# Shaping a nanobody against S-adenosylmethionine decarboxylase

A glutamate beside a cluster of nonpolar side chains marked the binding site on S-adenosylmethionine decarboxylase from Rhizobiaceae. Every structure and binding outcome below was computed, and none was measured.

Target sequence: MGELRSHRLSAVVSAPDEILNASADSLLTLARQAVADAELTTISWAKADFEPQGASIILLLQESHVALHAWPEYGKLTVDIHVCDFNRDNLGRARQVAEALSFADRYPDNRGLWSVQTMRGDGP

Starting nanobody: QVQLQESGGGLVQPGGSLRLSCAASGTLANIIWLGWYRQAPGKERELVASINGEDTTKYAESVEGRFTISRDNVKNTLYLQMNSLKPEDTAMYYCRDELRKSWGQGTQVTVSS

The predicted pose of the binder on its target:
């Protein structure tokens, strides 16, 4: 492959209360497990708990990042996944992370909320 | 590979109690998000209770006040304490790794006189 490719998968999904009300530490651990299960590597991370509620995390991956923002007051989780291909095609791995974090078996309508974009070396 | 093992099911009279256990092994020794589900004959599998890594819980309305979900973080073992059991609680009970969507084999709970 002679071109740079990157994949961006994003959604605002309905999420279970036990996820939306989780601490930033728990949300971080959940995201790290989803990323590791998809065979992606976390390099670094940041996290924050907010008052009176809500949490955000971001994972820096070897090939990009995953960010989560929990909004308990709206019943929503914001999910952003960005992976670049480096010596391998990472779209399938990114989709695996999205599936783990979509909660579609509890909230079937979430399936239609995902935006998927692949960008190539010369841009769109 | 996911390996979950439920235990503690059995026959109990109405008003009785049972405690179910779900042990995880292999790569799931540190499972942060867990649930108990049940499936009665002829019905869909339904969520009974779930718990996250900080012991935040959620219960189905039909069991709230009677059932208690808990976990042992050291052993990655999930429990369901079931009190004041009713015939309507008769079902196969399954534990689930909610993140990985992996199921145990189930344990039968039968509530009858």
């Amino acid at each position: 492959m002679g071109e740079l490719r990157s994949h961006r998968l994003s959604a605002v999904v309905s999420a279970p209360d036990e996820i939306l009300n989780a601490s930033a530490d728990s949300l971080l651990t959940l995201a790290r497990q989803a990323v590791a299960d998809a065979e992606l590597t976390t390099i670094s991370w940041a996290k924050a708990d907010f008052e009176p509620q809500g949490a955000s995390i971001i994972l820096l991956l070897q090939e990009s990042h995953v960010a989560l923002h929990a909004w308990p007051e709206y019943g929503k989780l914001t999910v952003d996944i960005h992976v670049c291909d480096f010596n391998r095609d990472n779209l399938g791995r990114a989709r695996q992370v999205a599936e783990a974090l979509s909660f579609a078996d509890r909230y079937p309508d979430n399936r239609g909320l995902w935006s998927v974009q692949t960008m190539r070396g010369d841009g769109p | 590979q996911v390996q979950l093992q439920e235990s503690g099911g059995g026959l109990v009279q109405p008003g009785g109690s049972l405690r179910l256990s779900c042990a995880a092994s292999g790569t799931l020794a540190n499972i942060i998000w867990l649930g108990w589900y049940r499936q009665a004959p002829g019905k869909e599998r339904e969520l009974v209770a779930s718990i996250n890594g900080e012991d935040t819980t959620k219960y189905a309305e039909s069991v709230e006040g009677r059932f208690t979900i808990s976990r042992d973080n050291v052993k990655n073992t999930l429990y369901l304490q079931m009190n004041s059991l009713k015939p309507e609680d008769t079902a196969m009970y399954y534990c689930r790794d909610e993140l990985r969507k992996s199921w145990g084999q189930g344990t039968q709970v039968t509530v009858s006189s």

Residues were numbered sequentially along each chain, not by an antibody convention. Each mutant was made from the template, the best design so far, and replaced it only if predicted to bind better.

## 1. Binder positions 32 and 56

The first mutant carried alanine in place of Ile32, which had packed against the target's Thr29 and Leu30, and asparagine in place of Thr56, which had rested on its Glu18. It was predicted to bind more strongly and became the template. Ala32 kept its packing partners and formed a backbone hydrogen bond to the target's Gln33. Asn56 added contact with the target's Ala22 and a hydrogen bond to its Asn21 backbone. Either change could have been responsible.

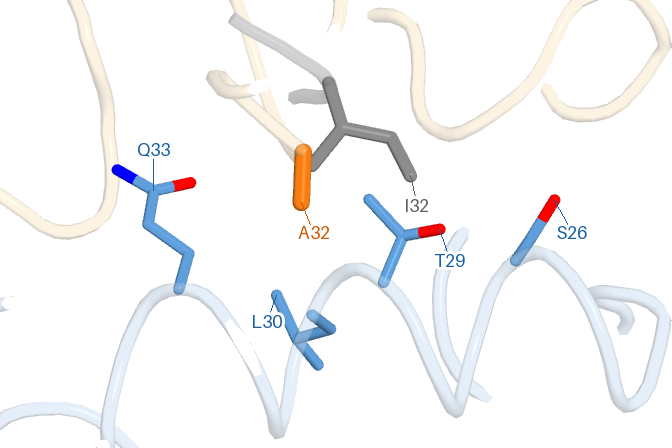
Alanine in place of Ile32 near the target's Thr29, Leu30 and Gln33, with the old side chain gray, the new orange and the target blue. Only one of the repeated predictions is pictured each time, with dashes for its possible hydrogen bonds; the text counts only contacts that most of the models share.

## 2. Binder positions 100 and 101

Tryptophan in place of Arg100 and phenylalanine in place of Lys101 removed residues salt-bridged to the target's Asp37 and Glu99, respectively. Predicted binding worsened sharply. No reliable pose emerged, plausibly because uncharged rings could not pair with these carboxylates.

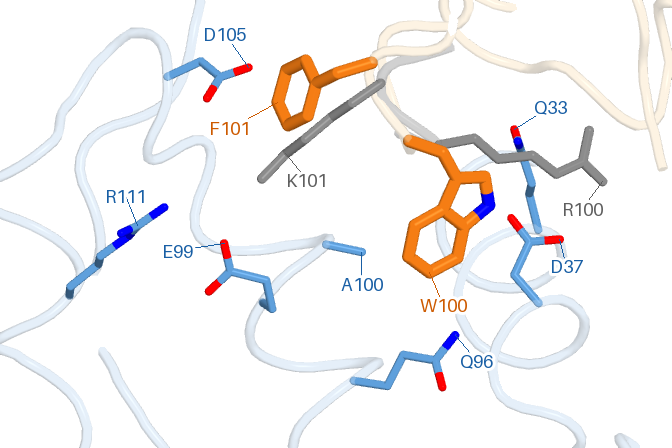
Tryptophan and phenylalanine in place of Arg100 and Lys101, overlaid on the earlier pose near the target's Asp37 and Glu99.

## 3. Binder position 98

Aspartate was tried in place of Glu98, the salt-bridge partner of the target's Arg106. The mutant was expected to hold on far more loosely and could not be placed with confidence. Since the charge was conserved, the shorter reach was the likely cause.

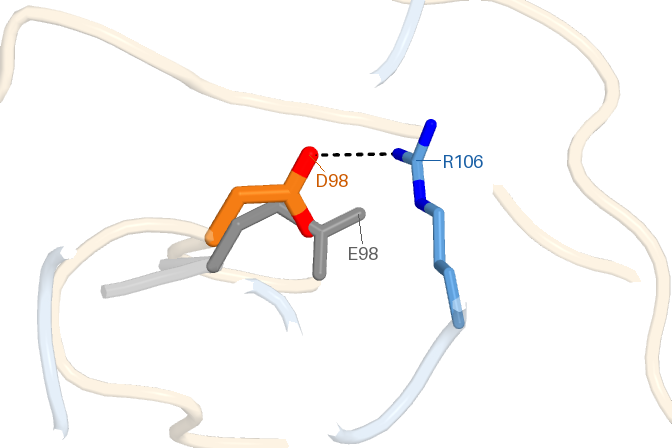
Aspartate in place of Glu98, with the target's Arg106.

## 4. Binder position 50

Aspartate in place of Ser50 altered a hydrogen-bond partner of the target's Glu18. The mutant was predicted to bind about equally well, and serine stayed. Asp50 formed a salt bridge with the target's Arg106 but sat near the like-charged Glu18, which lost contact with the binder's Trp33. Gain and cost probably cancelled.

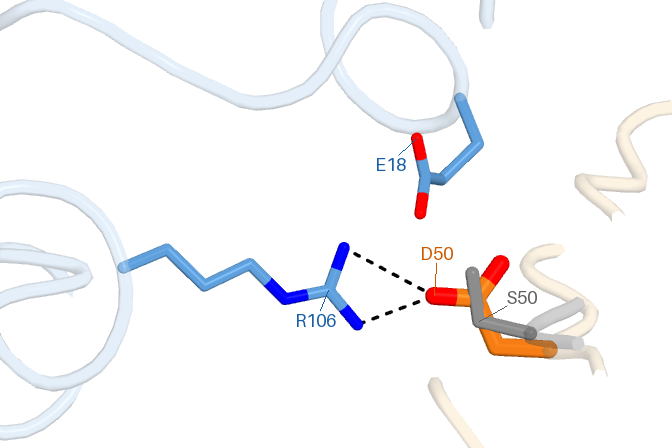
Aspartate in place of Ser50, with the target's Glu18 and Arg106.

## 5. Binder position 31

This mutant had serine in place of Ile31, which only grazed the target's Gln33. The computed effect was detrimental. Ser31 made no lasting target contact, and the neighbouring Ala32 lost its backbone hydrogen bond, so isoleucine may have supported the shape of the first binding loop, CDR1.

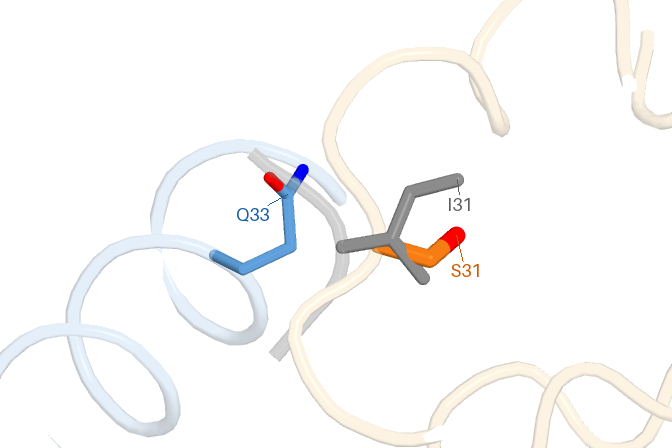
Serine in place of Ile31, with the target's Gln33.

## 6. Binder position 56

Alanine in place of Asn56 trimmed a residue that touched the target's Glu18, Ala22 and Asn21 backbone. The change was predicted to destabilize binding greatly. Ala56 lost steady contact, and the binder's Asn52 no longer packed on the target's Glu18 and Ile19. A methyl group apparently lacked the reach and polarity to secure this edge.

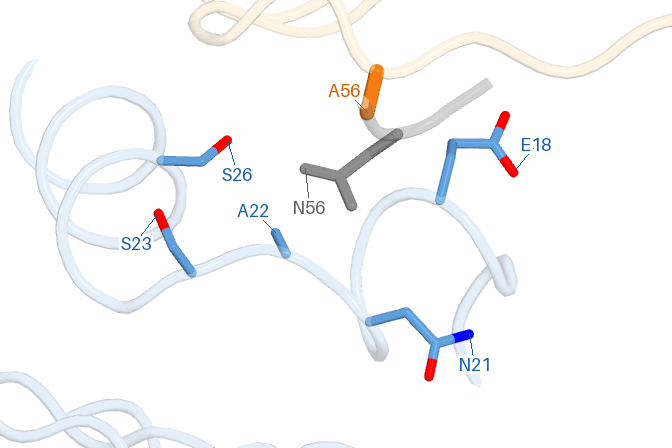
Alanine in place of Asn56, with the target's Glu18, Asn21 and Ala22.

## 7. Binder positions 29 and 99

Valine in place of Ala29, which brushed the target's Thr29, accompanied aspartate in place of Leu99, which lay against its Leu30, Gln33 and Ala100. This mutant was predicted to bind far more weakly and had no dependable pose. Burying a charge against a largely nonpolar patch would be costly, but the valine might also have contributed.

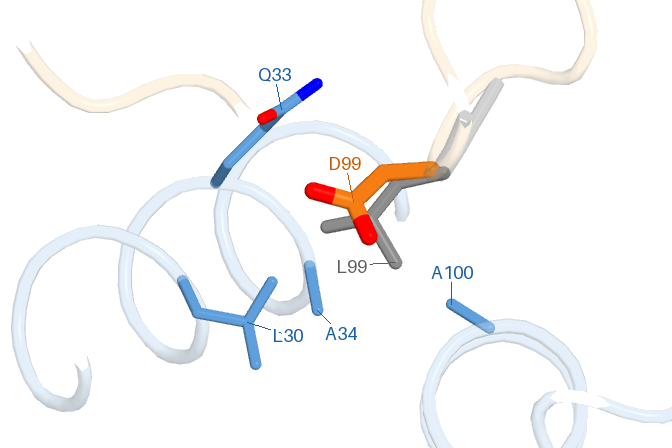
Aspartate in place of Leu99, overlaid on the earlier pose near the target's Leu30, Gln33 and Ala100.

## 8. Binder positions 50 and 53

Glycine in place of Ser50, hydrogen-bonded to the target's Glu18, was combined with arginine in place of Gly53, which skimmed its Ser26. Modelled binding worsened greatly. Arg53 hydrogen-bonded to the target's Thr29, but Gly50 scarcely reached Glu18, and the binder's Asn52 lost its packing. Either change might have disturbed CDR2.

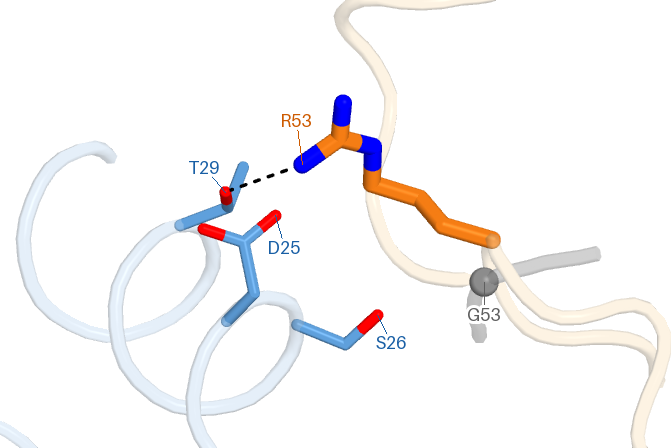
Arginine in place of Gly53, with the target's Asp25, Ser26 and Thr29.

## 9. Binder position 29

Isoleucine was introduced in place of Ala29, which had only slight contact with the target's Thr29. The predicted hold was far looser, and no credible pose was found. Contacts did not explain this, although a branched side chain may have distorted CDR1, as the earlier valine could have done.

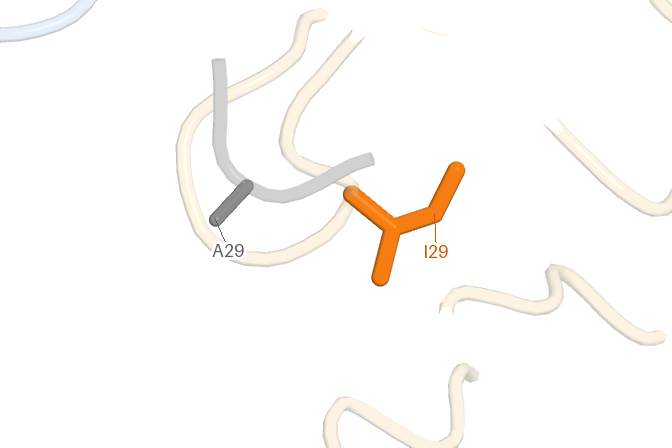
Isoleucine in place of Ala29, overlaid on the earlier pose, with no target residue close enough to draw.

## 10. Binder position 52

Phenylalanine in place of Asn52 exchanged a residue that packed on the target's Glu18 and Ile19 and hydrogen-bonded to the Glu18 backbone. The mutant was predicted to bind better and became the template. The ring kept that packing and extended to the target's Ala22, Ser26 and Leu30. Covering this mostly nonpolar surface probably outweighed the lost hydrogen bond.

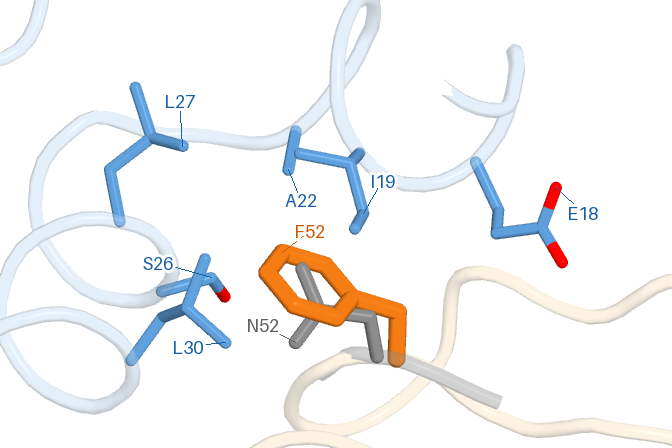
Phenylalanine in place of Asn52, with the target's Glu18, Ile19, Ala22, Ser26 and Leu30.

## 11. Binder positions 56 and 58

This mutant carried isoleucine in place of Asn56, now hydrogen-bonded to the target's Glu18 backbone, and aspartate in place of Lys58, which rested against the same glutamate. The pair was computed to be detrimental. Ile56 packed on the target's Glu18 and Ala22 without a hydrogen bond, while Asp58 brought like charges together. Either could have explained the decline.

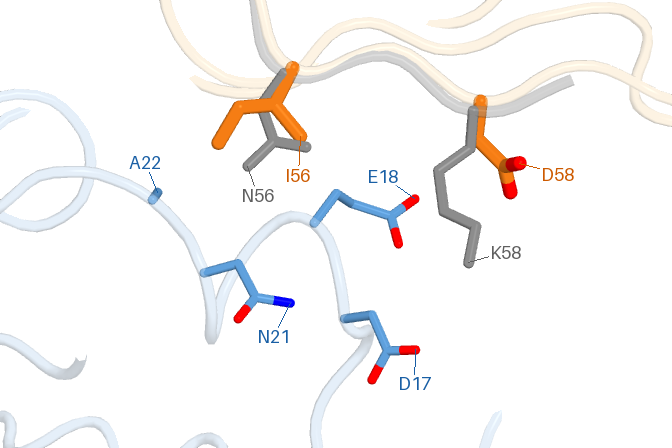
Isoleucine and aspartate in place of Asn56 and Lys58, with the target's Glu18, Asn21 and Ala22.

## 12. Binder position 32

Valine in place of Ala32 enlarged a side chain lying against the target's Thr29 and Leu30. The change was predicted to be neutral, and alanine stayed. Val32 added packing on the target's Gln33, but hydrogen bonds were both gained and lost elsewhere, perhaps leaving little net benefit.

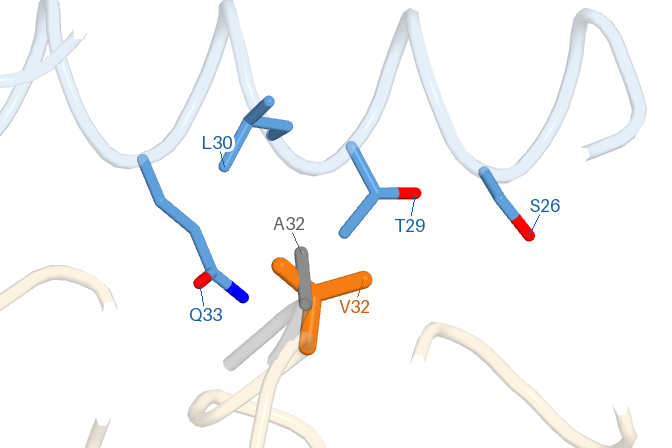
Valine in place of Ala32, with the target's Thr29, Leu30 and Gln33.

## 13. Binder position 33

Leucine in place of Trp33 removed a ring that spanned the target's Pro16, Ile19, Phe103 and Arg106. The mutant was predicted to bind more weakly. Leu33 made only glancing contacts, suggesting that this patch needed a broad side chain as well as a nonpolar one.

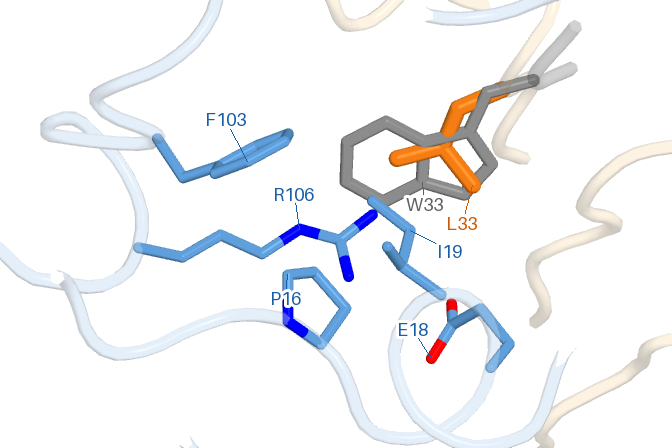
Leucine in place of Trp33, with the target's Pro16, Ile19, Phe103 and Arg106.

## 14. Binder position 32

Isoleucine in place of Ala32 restored the starting residue beside the target's Thr29 and Leu30. Predicted binding improved, and this mutant became the template. Ile32 also packed on the target's Gln33, and the binder's Trp33 regained a hydrogen bond to the target's Glu18. Valine had made much the same contacts, so isoleucine's advantage may have lain in filling the space more completely. In hindsight, Asn56 seemed the likelier source of the first mutant's gain, although the background had since changed.

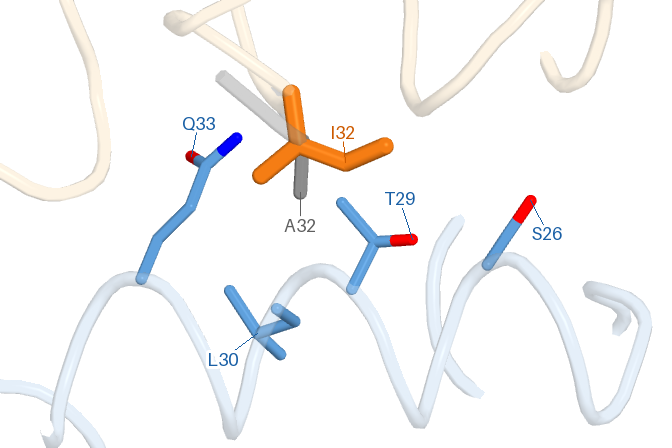
Isoleucine in place of Ala32, with the target's Thr29, Leu30 and Gln33.

## 15. Binder position 32

Tyrosine was tried in place of Ile32, which contacted the target's Thr29, Leu30 and Gln33. The mutant was expected to hold on far more loosely. Tyr32 hydrogen-bonded to the target's Ser26 and still touched Thr29, but lost Leu30 and Gln33. The ring was probably too large for the space that isoleucine had filled.

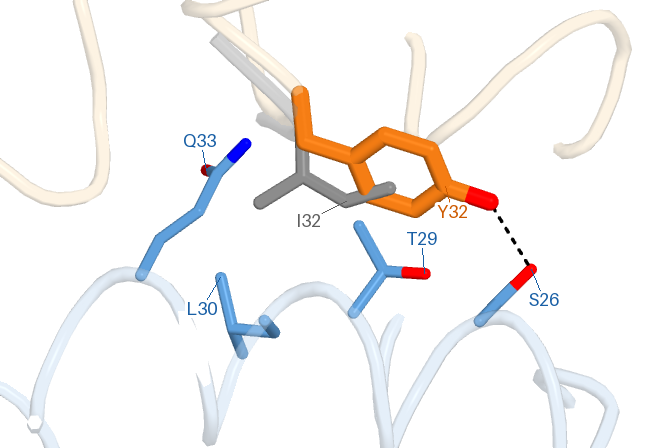
Tyrosine in place of Ile32, with the target's Ser26, Thr29, Leu30 and Gln33.

## 16. Binder position 30

Serine in place of Asn30 altered a residue whose backbone hydrogen-bonded to the target's Gln33. The mutant was predicted to bind about as well, and asparagine stayed. The bond persisted, presumably because it did not depend on the side chain.

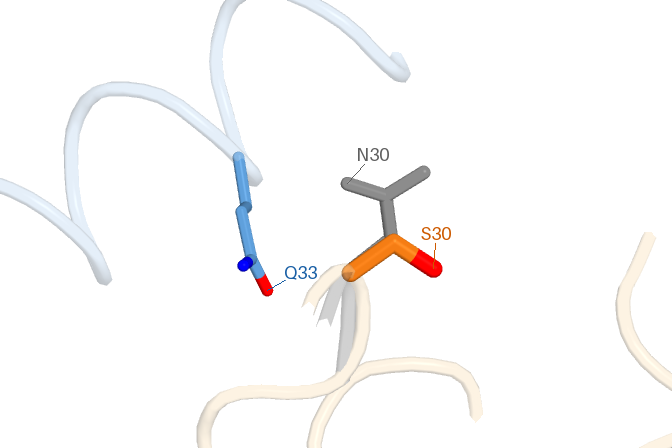
Serine in place of Asn30, with the target's Gln33.

## 17. Binder position 52

Tyrosine in place of Phe52 added a hydroxyl to the ring lying among the target's Glu18, Ile19, Ala22, Ser26 and Leu30. The computed effect was strongly detrimental. Tyr52 kept these contacts and even hydrogen-bonded to the target's Ser26 backbone, so contacts alone did not explain the loss. Crowding, or the cost of stripping water from the hydroxyl, may have been responsible.

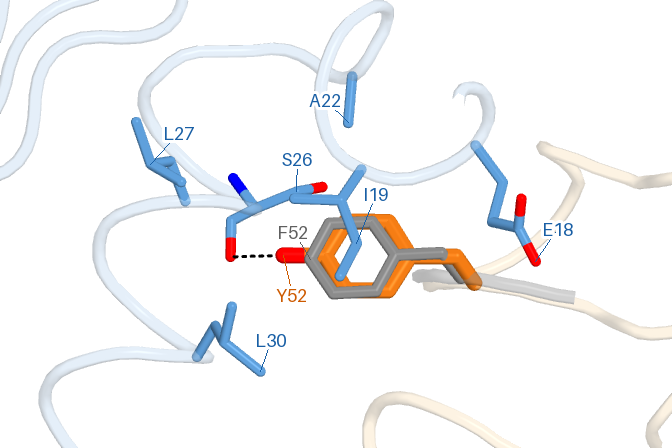
Tyrosine in place of Phe52, with the target's Ile19, Ser26, Leu27 and Leu30.

## What the predictions favored

Mutant 14 was the best design overall, with a confidently modelled interface and far stronger predicted binding than the start. Its only net changes were phenylalanine in place of Asn52 and asparagine in place of Thr56.

Final nanobody: QVQLQESGGGLVQPGGSLRLSCAASGTLANIIWLGWYRQAPGKERELVASIFGEDNTKYAESVEGRFTISRDNVKNTLYLQMNSLKPEDTAMYYCRDELRKSWGQGTQVTVSS

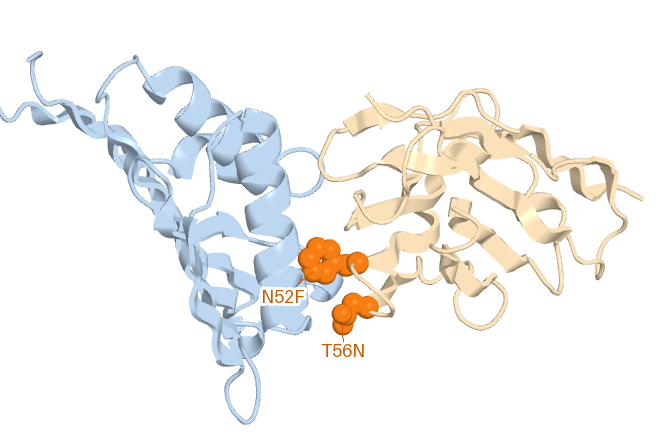
The final complex, with the target pale blue, the binder pale orange and side chains differing from the start as orange spheres.

The predictions favored a closely fitted nonpolar core on the binder: phenylalanine at 52 over the target's Ile19 and Leu30, tryptophan at 33 against its Pro16 and Phe103, and isoleucine at 32 beside its Thr29. Leucine at 99 probably belonged to this core, although it was never changed alone.

At the rim, they favored asparagine at binder position 56, within reach of the target's backbone, and the full length of glutamate at 98 opposite the target's Arg106. The binder's Arg100 and Lys101, tested only together, appeared suited to the target's Asp37 and Glu99. Binder positions 30 and 50 tolerated serine and aspartate, respectively.

The changes to avoid in the binder were tyrosine at 32 or 52, smaller side chains at 31, 33, 56 or 98, branched bulk at 29 and, less certainly, negative charge at 58 or 99. A new hydrogen bond was not enough to improve predicted binding where the side chain seemed to fit poorly.